Client: My target is a pectinesterase inhibitor domain-containing protein from Brassicaceae, and my binder is an antibody Fv.

The target: MEFFVSVVILSGLVLAPTNNAASKTINVKGIVETILKSKKYASSTEPALRTCVKLYDNAYGSLKEALMNVKSSNYKSANMHLSAALDEPGICQNGFKEKHAKSPVTNENNVSFQKILIPLAFTNML

The starting Fv: VH: DVQLQESGPSLVKPSQTLSLTCSVTGDSFGNNLWSWIRKFPGNRLEYMGYVILGDITNYNPSLKSRISITRDTSKNQYYLDLNSVTTEDTATYYCANYQTFYWGQGTLVTVSA VL: DIVLTQSPATLSVTPGNSVSLSCRASQSVRSSLHWYQQKSHESPRLLIKYSDTRSSGIPSRFSGSGSGTDFTLSINSVETEDFGMYFCQQSAVSPATFGGGTKLEIK

Structure prediction before any mutation:
């Protein structure tokens, strides 16, 4: 009885944070796309910027899969998709380091990581 | 530049715990996913899991409750403990930063009587 | 777990010729497919991330393509330093999984 009640409470705590993380990843993708359109960046960093667009698109896809699984109470599968999404902000950030350049989206990457981490932590408890 | 170096015993007896250390140099231990990967004889690679800030972990289900990955930020180290090993756990063990795709040098651990 | 099938298992080539290595996923990994090279007694080295993006320091003779389930690593004008093992890896669904590898060897 307590196990089922605890699972219901925790599942309600996963849905909104998962959706919030998905919204953030689309927002950051848009920011990177705007930087690319502005052409106000060192040409050596263009591959890193384009990779970040892919990374955030992939993260959004993973978060949508996680959201579907949360809605279906499939928390093990949701956890697997959340874990995959968690990788992406850091990979975006480190791509600029490879080019010996400062990332124009350091804060956005950090916030995205933290927003994905929240629902991941809850699915570990389920 | 991040550098990863595995250390620990090269020989472990069956039923014991395999314990390895990864020493991280050249960068802070912030929001990174610090991973363990192993390569079996015959070139099969297996992702084992990671640890991050707040001791949050994610493990390959194939390792179930045998695996524990922990960290010590004051030493810039993270650790692998694999319980109840068998000869099938003989492999080269790598620590890796999943977000930079960088791997340590690897250390061969043999499990035998 | 997502299964990655690499083919061929072994590829013999004369330096100067071009080759293509295949990686097929059991379900869509979108673009989250990465390629590594591993030479004897070395750790894996990232060549291509996210299907088609060369890692820093990787020669332009390496290129990647594909999305979904079918991926290709191409090496134009193979050099003697390119011989070794090549692995694909997916990061679309945890746990990450690796292909069985393709050995590139001198003909």
């Amino acid at each position: 009885m307590e196990f089922f009640v605890s699972v219901v409470i925790l599942s309600g705590l996963v849905l909104a944070p998962t959706n919030n993380a998905a919204s953030k990843t689309i927002n950051v993708k848009g920011i990177v796309e705007t930087i690319l359109k502005s052409k106000k960046y060192a040409s050596s960093t263009e591959p890193a910027l384009r990779t970040c667009v892919k990374l955030y698109d992939n993260a959004y896809g993973s978060l949508k899969e996680a959201l579907m699984n949360v809605k279906s109470s499939n928390y093990k599968s949701a956890n697997m998709h959340l874990s995959a999404a968690l990788d992406e902000p850091g990979i975006c950030q480190n791509g600029f380091k490879e080019k010996h350049a400062k990332s124009p989206v350091t804060n956005e990457n950090n916030v995205s990581f933290q927003k994905i981490l929240i629902p991941l932590a809850f699915t570990n408890m389920l | 530049d991040v550098q990863l170096q595995e250390s620990g015993p090269s020989l472990v007896k069956p039923s014991q715990t395999l314990s390895l250390t990864c020493s991280v140099t050249g960068d802070s231990f912030g929001n990174n996913l610090w991973s363990w990967i192993r390569k079996f004889p015959g070139n099969r690679l297996e992702y084992m899991g990671y640890v991050i800030l707040g001791d949050i972990t994610n493990y390959n289900p194939s390792l179930k409750s045998r695996i524990s990955i922990t960290r010590d930020t004051s030493k810039n180290q993270y650790y692998l403990d694999l319980n109840s090993v068998t000869t099938e756990d003989t492999a080269t063990y790598y620590c890796a930063n999943y977000q930079t795709f960088y791997w340590g040098q690897g250390t061969l651990v043999t499990v035998s009587a | 777990d997502i299964v990655l099938t690499q083919s061929p298992a072994t590829l013999s080539v004369t330096p100067g010729n071009s080759v293509s290595l295949s990686c097929r996923a059991s379900q869509s990994v979108r673009s989250s497919l990465h390629w590594y090279q591993q030479k004897s007694h070395e750790s894996p080295r990232l060549l291509i991330k996210y299907s088609d993006t060369r890692s820093s320091g990787i020669p332009s003779r390496f290129s990647g393509s594909g999305s979904g389930t079918d991926f290709t690593l191409s090496i134009n004008s193979v050099e003697t330093e390119d011989f070794g093992m090549y692995f694909c890896q997916q990061s679309a669904v945890s746990p990450a999984t690796f292909g069985g590898g393709t050995k590139l060897e001198i003909k």

What is the site like?

Consultant: It is a helical surface mixing hydrophobic residues, such as M80, L86, I91 and L117, with charged ones, such as K54, D87 and K97. All structures and outcomes here come from computation, not experiment. Numbering is sequential along each chain.

Client: How does heavy-chain Y98R look for binding?

Consultant: Promising: predicted binding improves. In CDR-H3, the tyrosine simply rests against target D87. Arginine keeps that contact and adds a salt bridge, which probably outweighs losses elsewhere, including the bridge from heavy-chain D27 to target K97. This variant becomes the parent, the design on which further swaps are made.

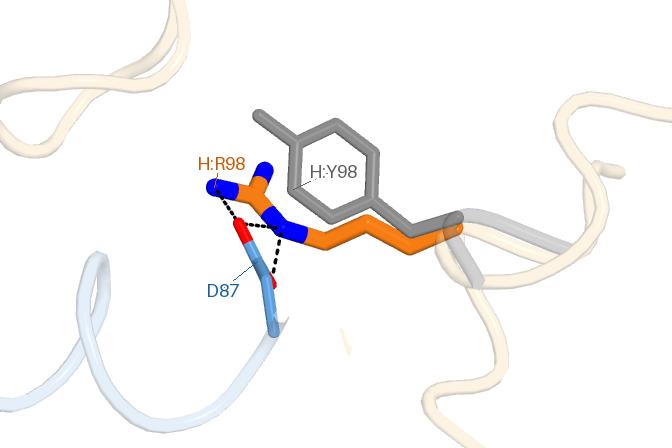
Heavy-chain Y98R beside target D87, with the old side chain gray, the new one orange and target residues blue. Throughout, dashed lines are the polar contacts of just the one model drawn; only those that persist from model to model count as bonds in the text.

Client: What is the net effect of altering the parent with heavy-chain F101L?

Consultant: A net loss in predicted binding. This CDR-H3 phenylalanine lies against target I91, whereas leucine finds no lasting contact. Although hydrophobic too, it apparently lacks the ring's reach. The parent keeps phenylalanine.

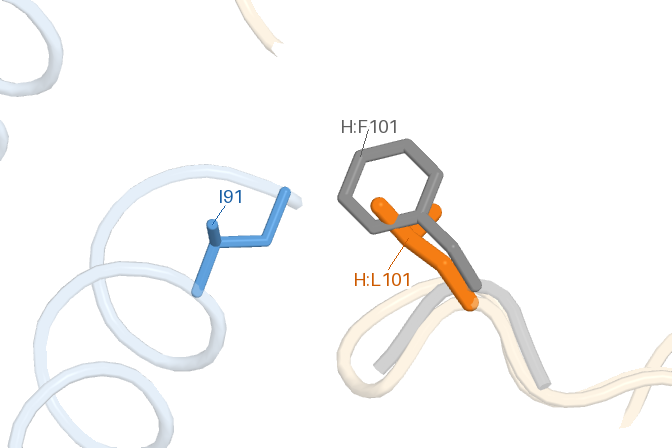
Heavy-chain F101L with target I91.

Client: What would you expect from light-chain S31E?

Consultant: Expect roughly unchanged binding. In CDR-L1, serine's hydrogen bond to target N58 gives way to a glutamate salt bridge with target K54. One polar contact seems to substitute for the other, and the swap is not kept.

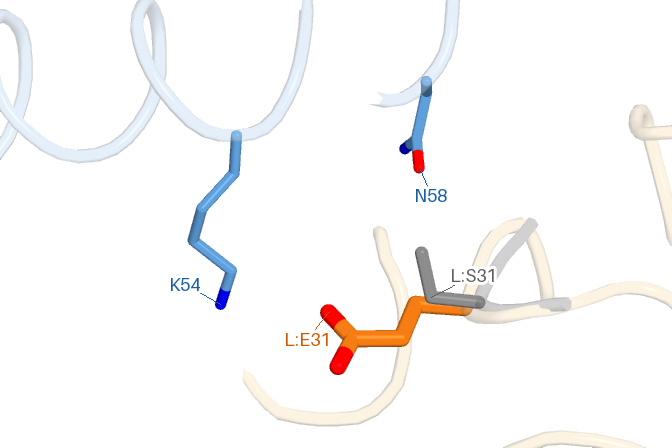
Light-chain S31E with target K54 and N58.

Client: How does heavy-chain I56L look?

Consultant: Unremarkable, with predicted binding about the same. The CDR-H2 isoleucine touches target L117 and A121, and leucine also reaches L120 and N124. Either seems to cover this hydrophobic patch adequately, so touching more residues need not help. The parent stands.

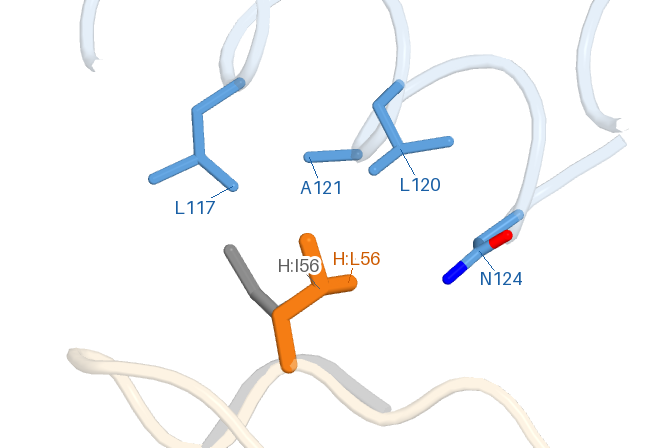
Heavy-chain I56L with target L117, L120, A121 and N124.

Client: What is the net effect of light-chain S32T?

Consultant: Essentially none is predicted. In the parent, this CDR-L1 serine only grazes target N58 and E88, and threonine only grazes N58. The added methyl group appears to find little to do, so serine stays.

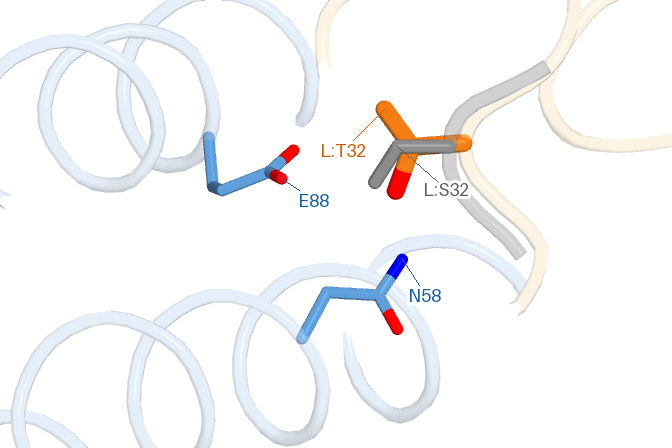
Light-chain S32T with target N58 and E88.

Client: What should I expect if light-chain Y50N is applied?

Consultant: Expect much the same binding. The CDR-L2 tyrosine sits against target L55, E88 and I91 and hydrogen-bonds to E88, while asparagine merely brushes the surface. Light-chain R30 and V93 gain contacts with target G61 and H81, respectively, which may compensate, but it is unclear why losing the ring costs so little. Tyrosine is retained.

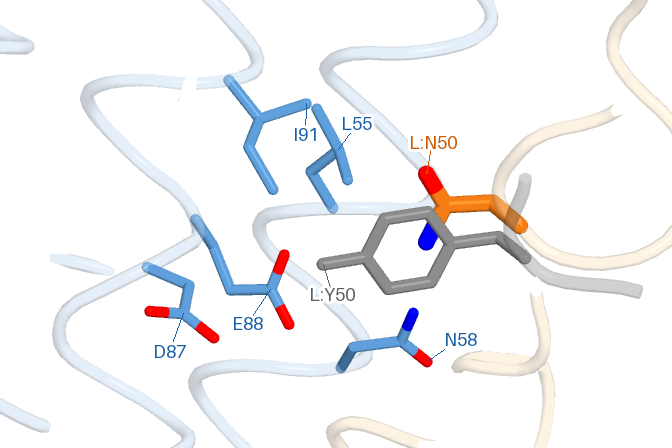
Light-chain Y50N with target L55, N58, D87, E88 and I91.

Client: How does heavy-chain S28R look for binding?

Consultant: Neutral, according to the prediction. Serine and arginine alike make only glancing contact from CDR-H1 with target K97, and a lysine offers arginine no complementary charge. The parent is unchanged.

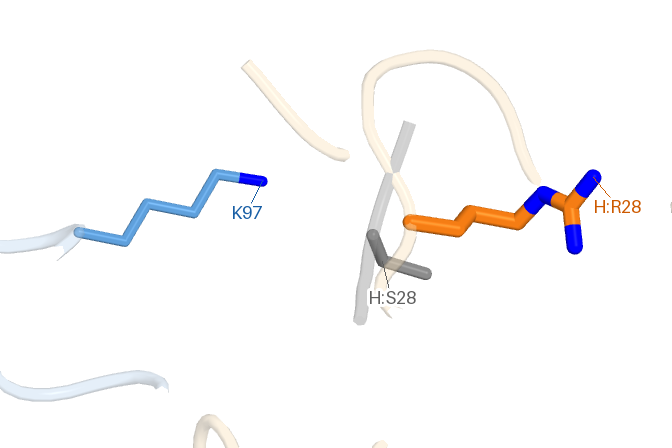
Heavy-chain S28R with target K97.

Client: What is the net result for the light-chain V93T variant?

Consultant: No real change in computed binding. The CDR-L3 valine leans on target M80, while the similarly shaped but more polar threonine just skims M80, H81 and A84. That hydrophobic contact seems to contribute little. Valine stays.

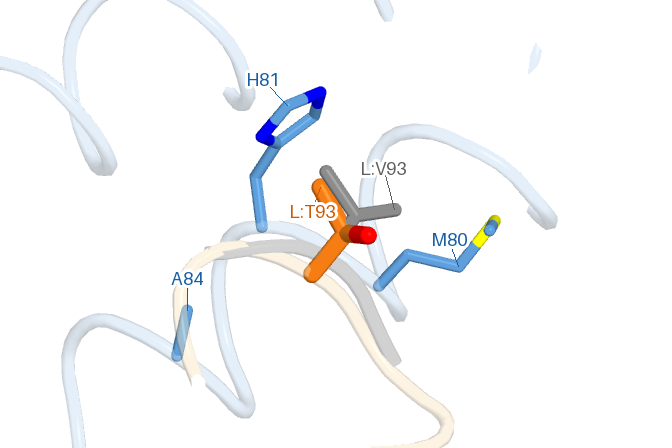
Light-chain V93T with target M80, H81 and A84.

Client: What would you expect with heavy-chain L33F?

Consultant: Expect weaker binding, likely. Both side chains reach from CDR-H1 to target L86 and F113, so the contacts do not explain the drop. The larger, stiffer ring may fit less comfortably. The parent keeps leucine.

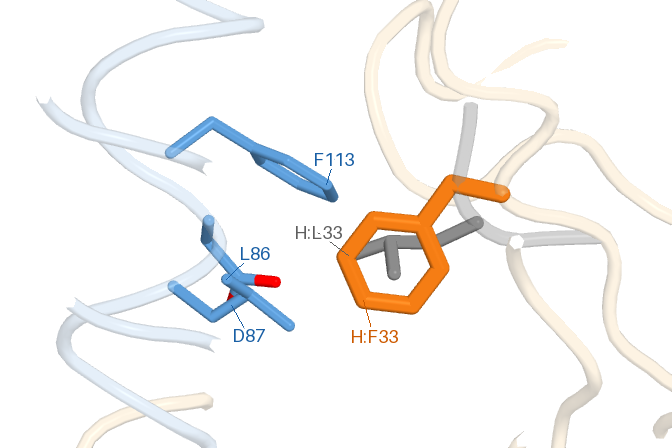
Heavy-chain L33F with target L86, D87 and F113.

Client: How does light-chain A96Y look?

Consultant: Promising: modelled binding improves. The small CDR-L3 alanine has no consistent target contact, but tyrosine reaches target A84 and D87 and hydrogen-bonds to D87. Heavy-chain R98 also gains hydrogen bonds to target S83, though contacts with target F113 and E98 loosen. Filling space while offering the aspartate a hydroxyl plausibly explains the gain. The new parent carries this swap alongside heavy-chain Y98R.

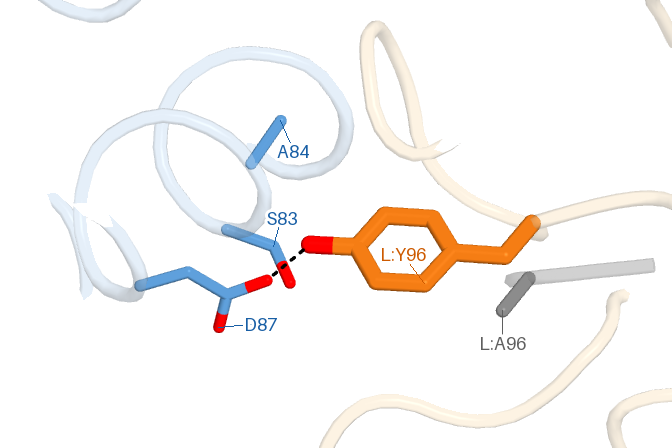
Light-chain A96Y with target S83, A84 and D87.

Client: What is the net effect of light-chain S94T on that parent?

Consultant: No net effect is predicted. Both residues hold CDR-L3 to target M80 through a hydrogen bond between backbones. Threonine adds another bond to the M80 backbone and shifts its packing from M80 to target S83, without evident benefit. Serine stays.

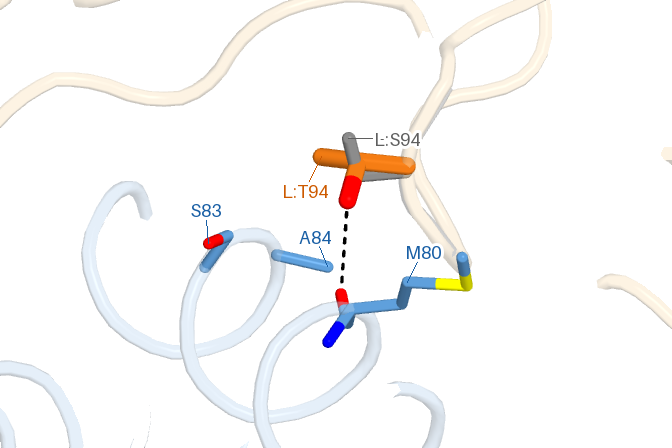
Light-chain S94T with target M80, S83 and A84.

Client: What would you expect from heavy-chain T100D?

Consultant: Expect weaker binding, probably. The CDR-H3 threonine hardly meets target N94, whereas aspartate hydrogen-bonds to it and forms a salt bridge with target K97. However, heavy-chain R98 loses its bonds to target S83, and heavy-chain L33 loses contact with target D87. Those losses, or the cost of stripping water from a carboxylate, may outweigh the local gains. The swap is dropped.

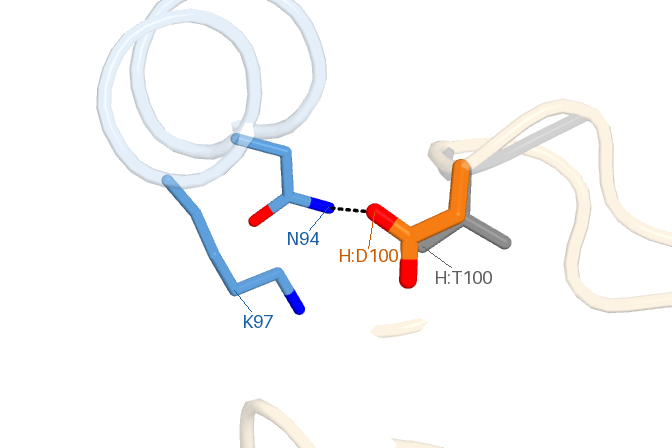
Heavy-chain T100D with target N94 and K97.

Client: How does light-chain S94G look for binding?

Consultant: Unremarkable, with predicted binding about level. Glycine gives up serine's packing against target M80 but preserves the bond between backbones. Since serine, threonine and glycine fare alike, the main chain is probably what counts here. The parent stands.

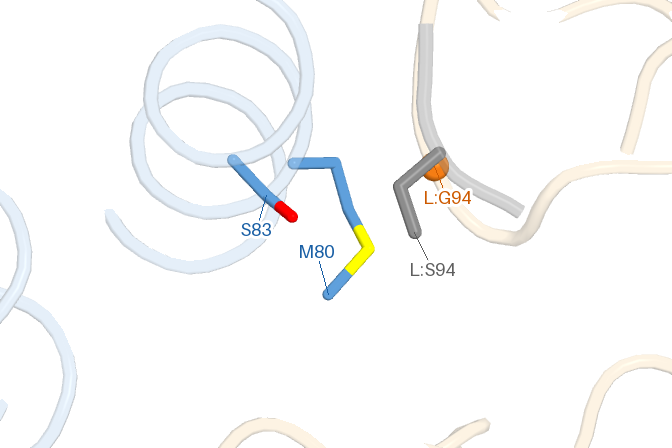
Light-chain S94G with target M80 and S83.

Client: What does light-chain S56Y do on balance?

Consultant: Computed binding hardly moves. Tyrosine settles against target E98, which the CDR-L2 serine only brushes. A ring laid on a flexible, charged side chain may simply be worth little, and the swap is not carried forward.

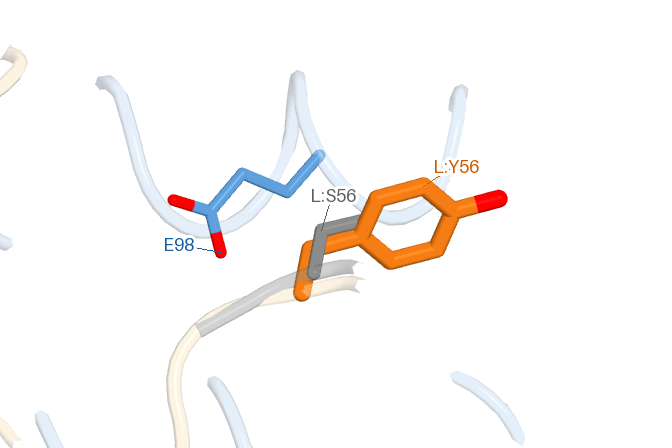
Light-chain S56Y with target E98.

Client: What should I expect from light-chain D52H?

Consultant: Expect far weaker binding. The CDR-L2 aspartate forms a salt bridge with target K54, while histidine lacks the negative charge and makes no stable contact. Hydrogen bonds also disappear between light-chain S31 and target N58, and between heavy-chain R98 and target S83. This suggests that the bridge helps seat the wider interface. Aspartate stays.

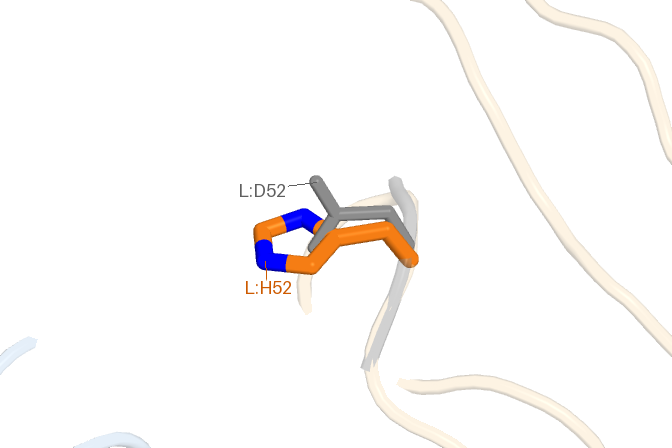
Light-chain D52H, with the old binder overlaid on the new pose and no target residue near enough to draw.

Client: How does heavy-chain Y50K look?

Consultant: Promising: predicted binding strengthens. The CDR-H2 tyrosine touches and hydrogen-bonds to target S83. Lysine bonds to both the side chain and backbone of S83 and adds a salt bridge to target D87. Meanwhile, heavy-chain R98 releases S83, and heavy-chain N58 switches to it from target N79. Another positive charge at D87 is the likeliest benefit, and this variant becomes the parent.

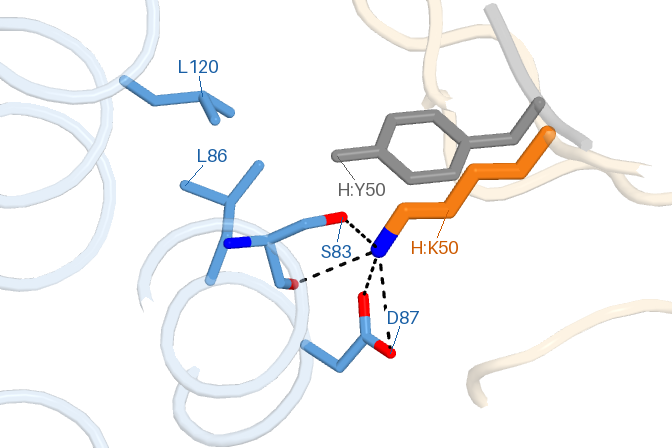
Heavy-chain Y50K with target S83, L86, D87 and L120.

Client: Which design comes out best overall?

Consultant: The one combining heavy-chain Y98R and Y50K with light-chain A96Y. It is predicted to bind far better than the start, and its interface is modelled with confidence.

Its sequence: VH: DVQLQESGPSLVKPSQTLSLTCSVTGDSFGNNLWSWIRKFPGNRLEYMGKVILGDITNYNPSLKSRISITRDTSKNQYYLDLNSVTTEDTATYYCANRQTFYWGQGTLVTVSA VL: DIVLTQSPATLSVTPGNSVSLSCRASQSVRSSLHWYQQKSHESPRLLIKYSDTRSSGIPSRFSGSGSGTDFTLSINSVETEDFGMYFCQQSAVSPYTFGGGTKLEIK

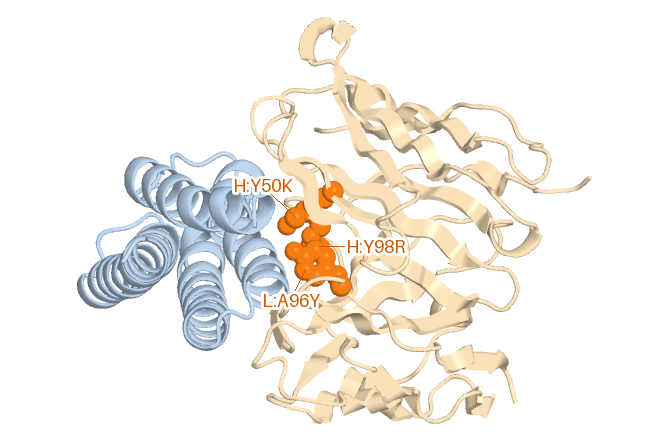
The whole final complex, with the target pale blue, the binder pale orange and side chains that differ from the start as orange spheres.

Client: So what does this target want from a binder?

Consultant: Above all, the predictions favor surrounding target D87 with positive charges and hydrogen-bond donors: arginine at heavy-chain 98, lysine at heavy-chain 50 and tyrosine at light-chain 96. Every retained swap engages that aspartate, and the lysine and tyrosine also bond to target S83 in the final design.

They also favor keeping the acidic light-chain D52 opposite target K54 and the aromatic heavy-chain F101 against target I91. Either isoleucine or leucine serves at heavy-chain 56, beside target L117, and light-chain 94 holds target M80 through its backbone with any of the small residues tried.

They argue against removing the charge at light-chain 52, shrinking heavy-chain F101, enlarging heavy-chain L33 to a ring, or placing an acid at heavy-chain 100. Extra contacts away from target D87 bring no predicted gain in these variants, so weigh each new contact against what the rest of the interface gives up.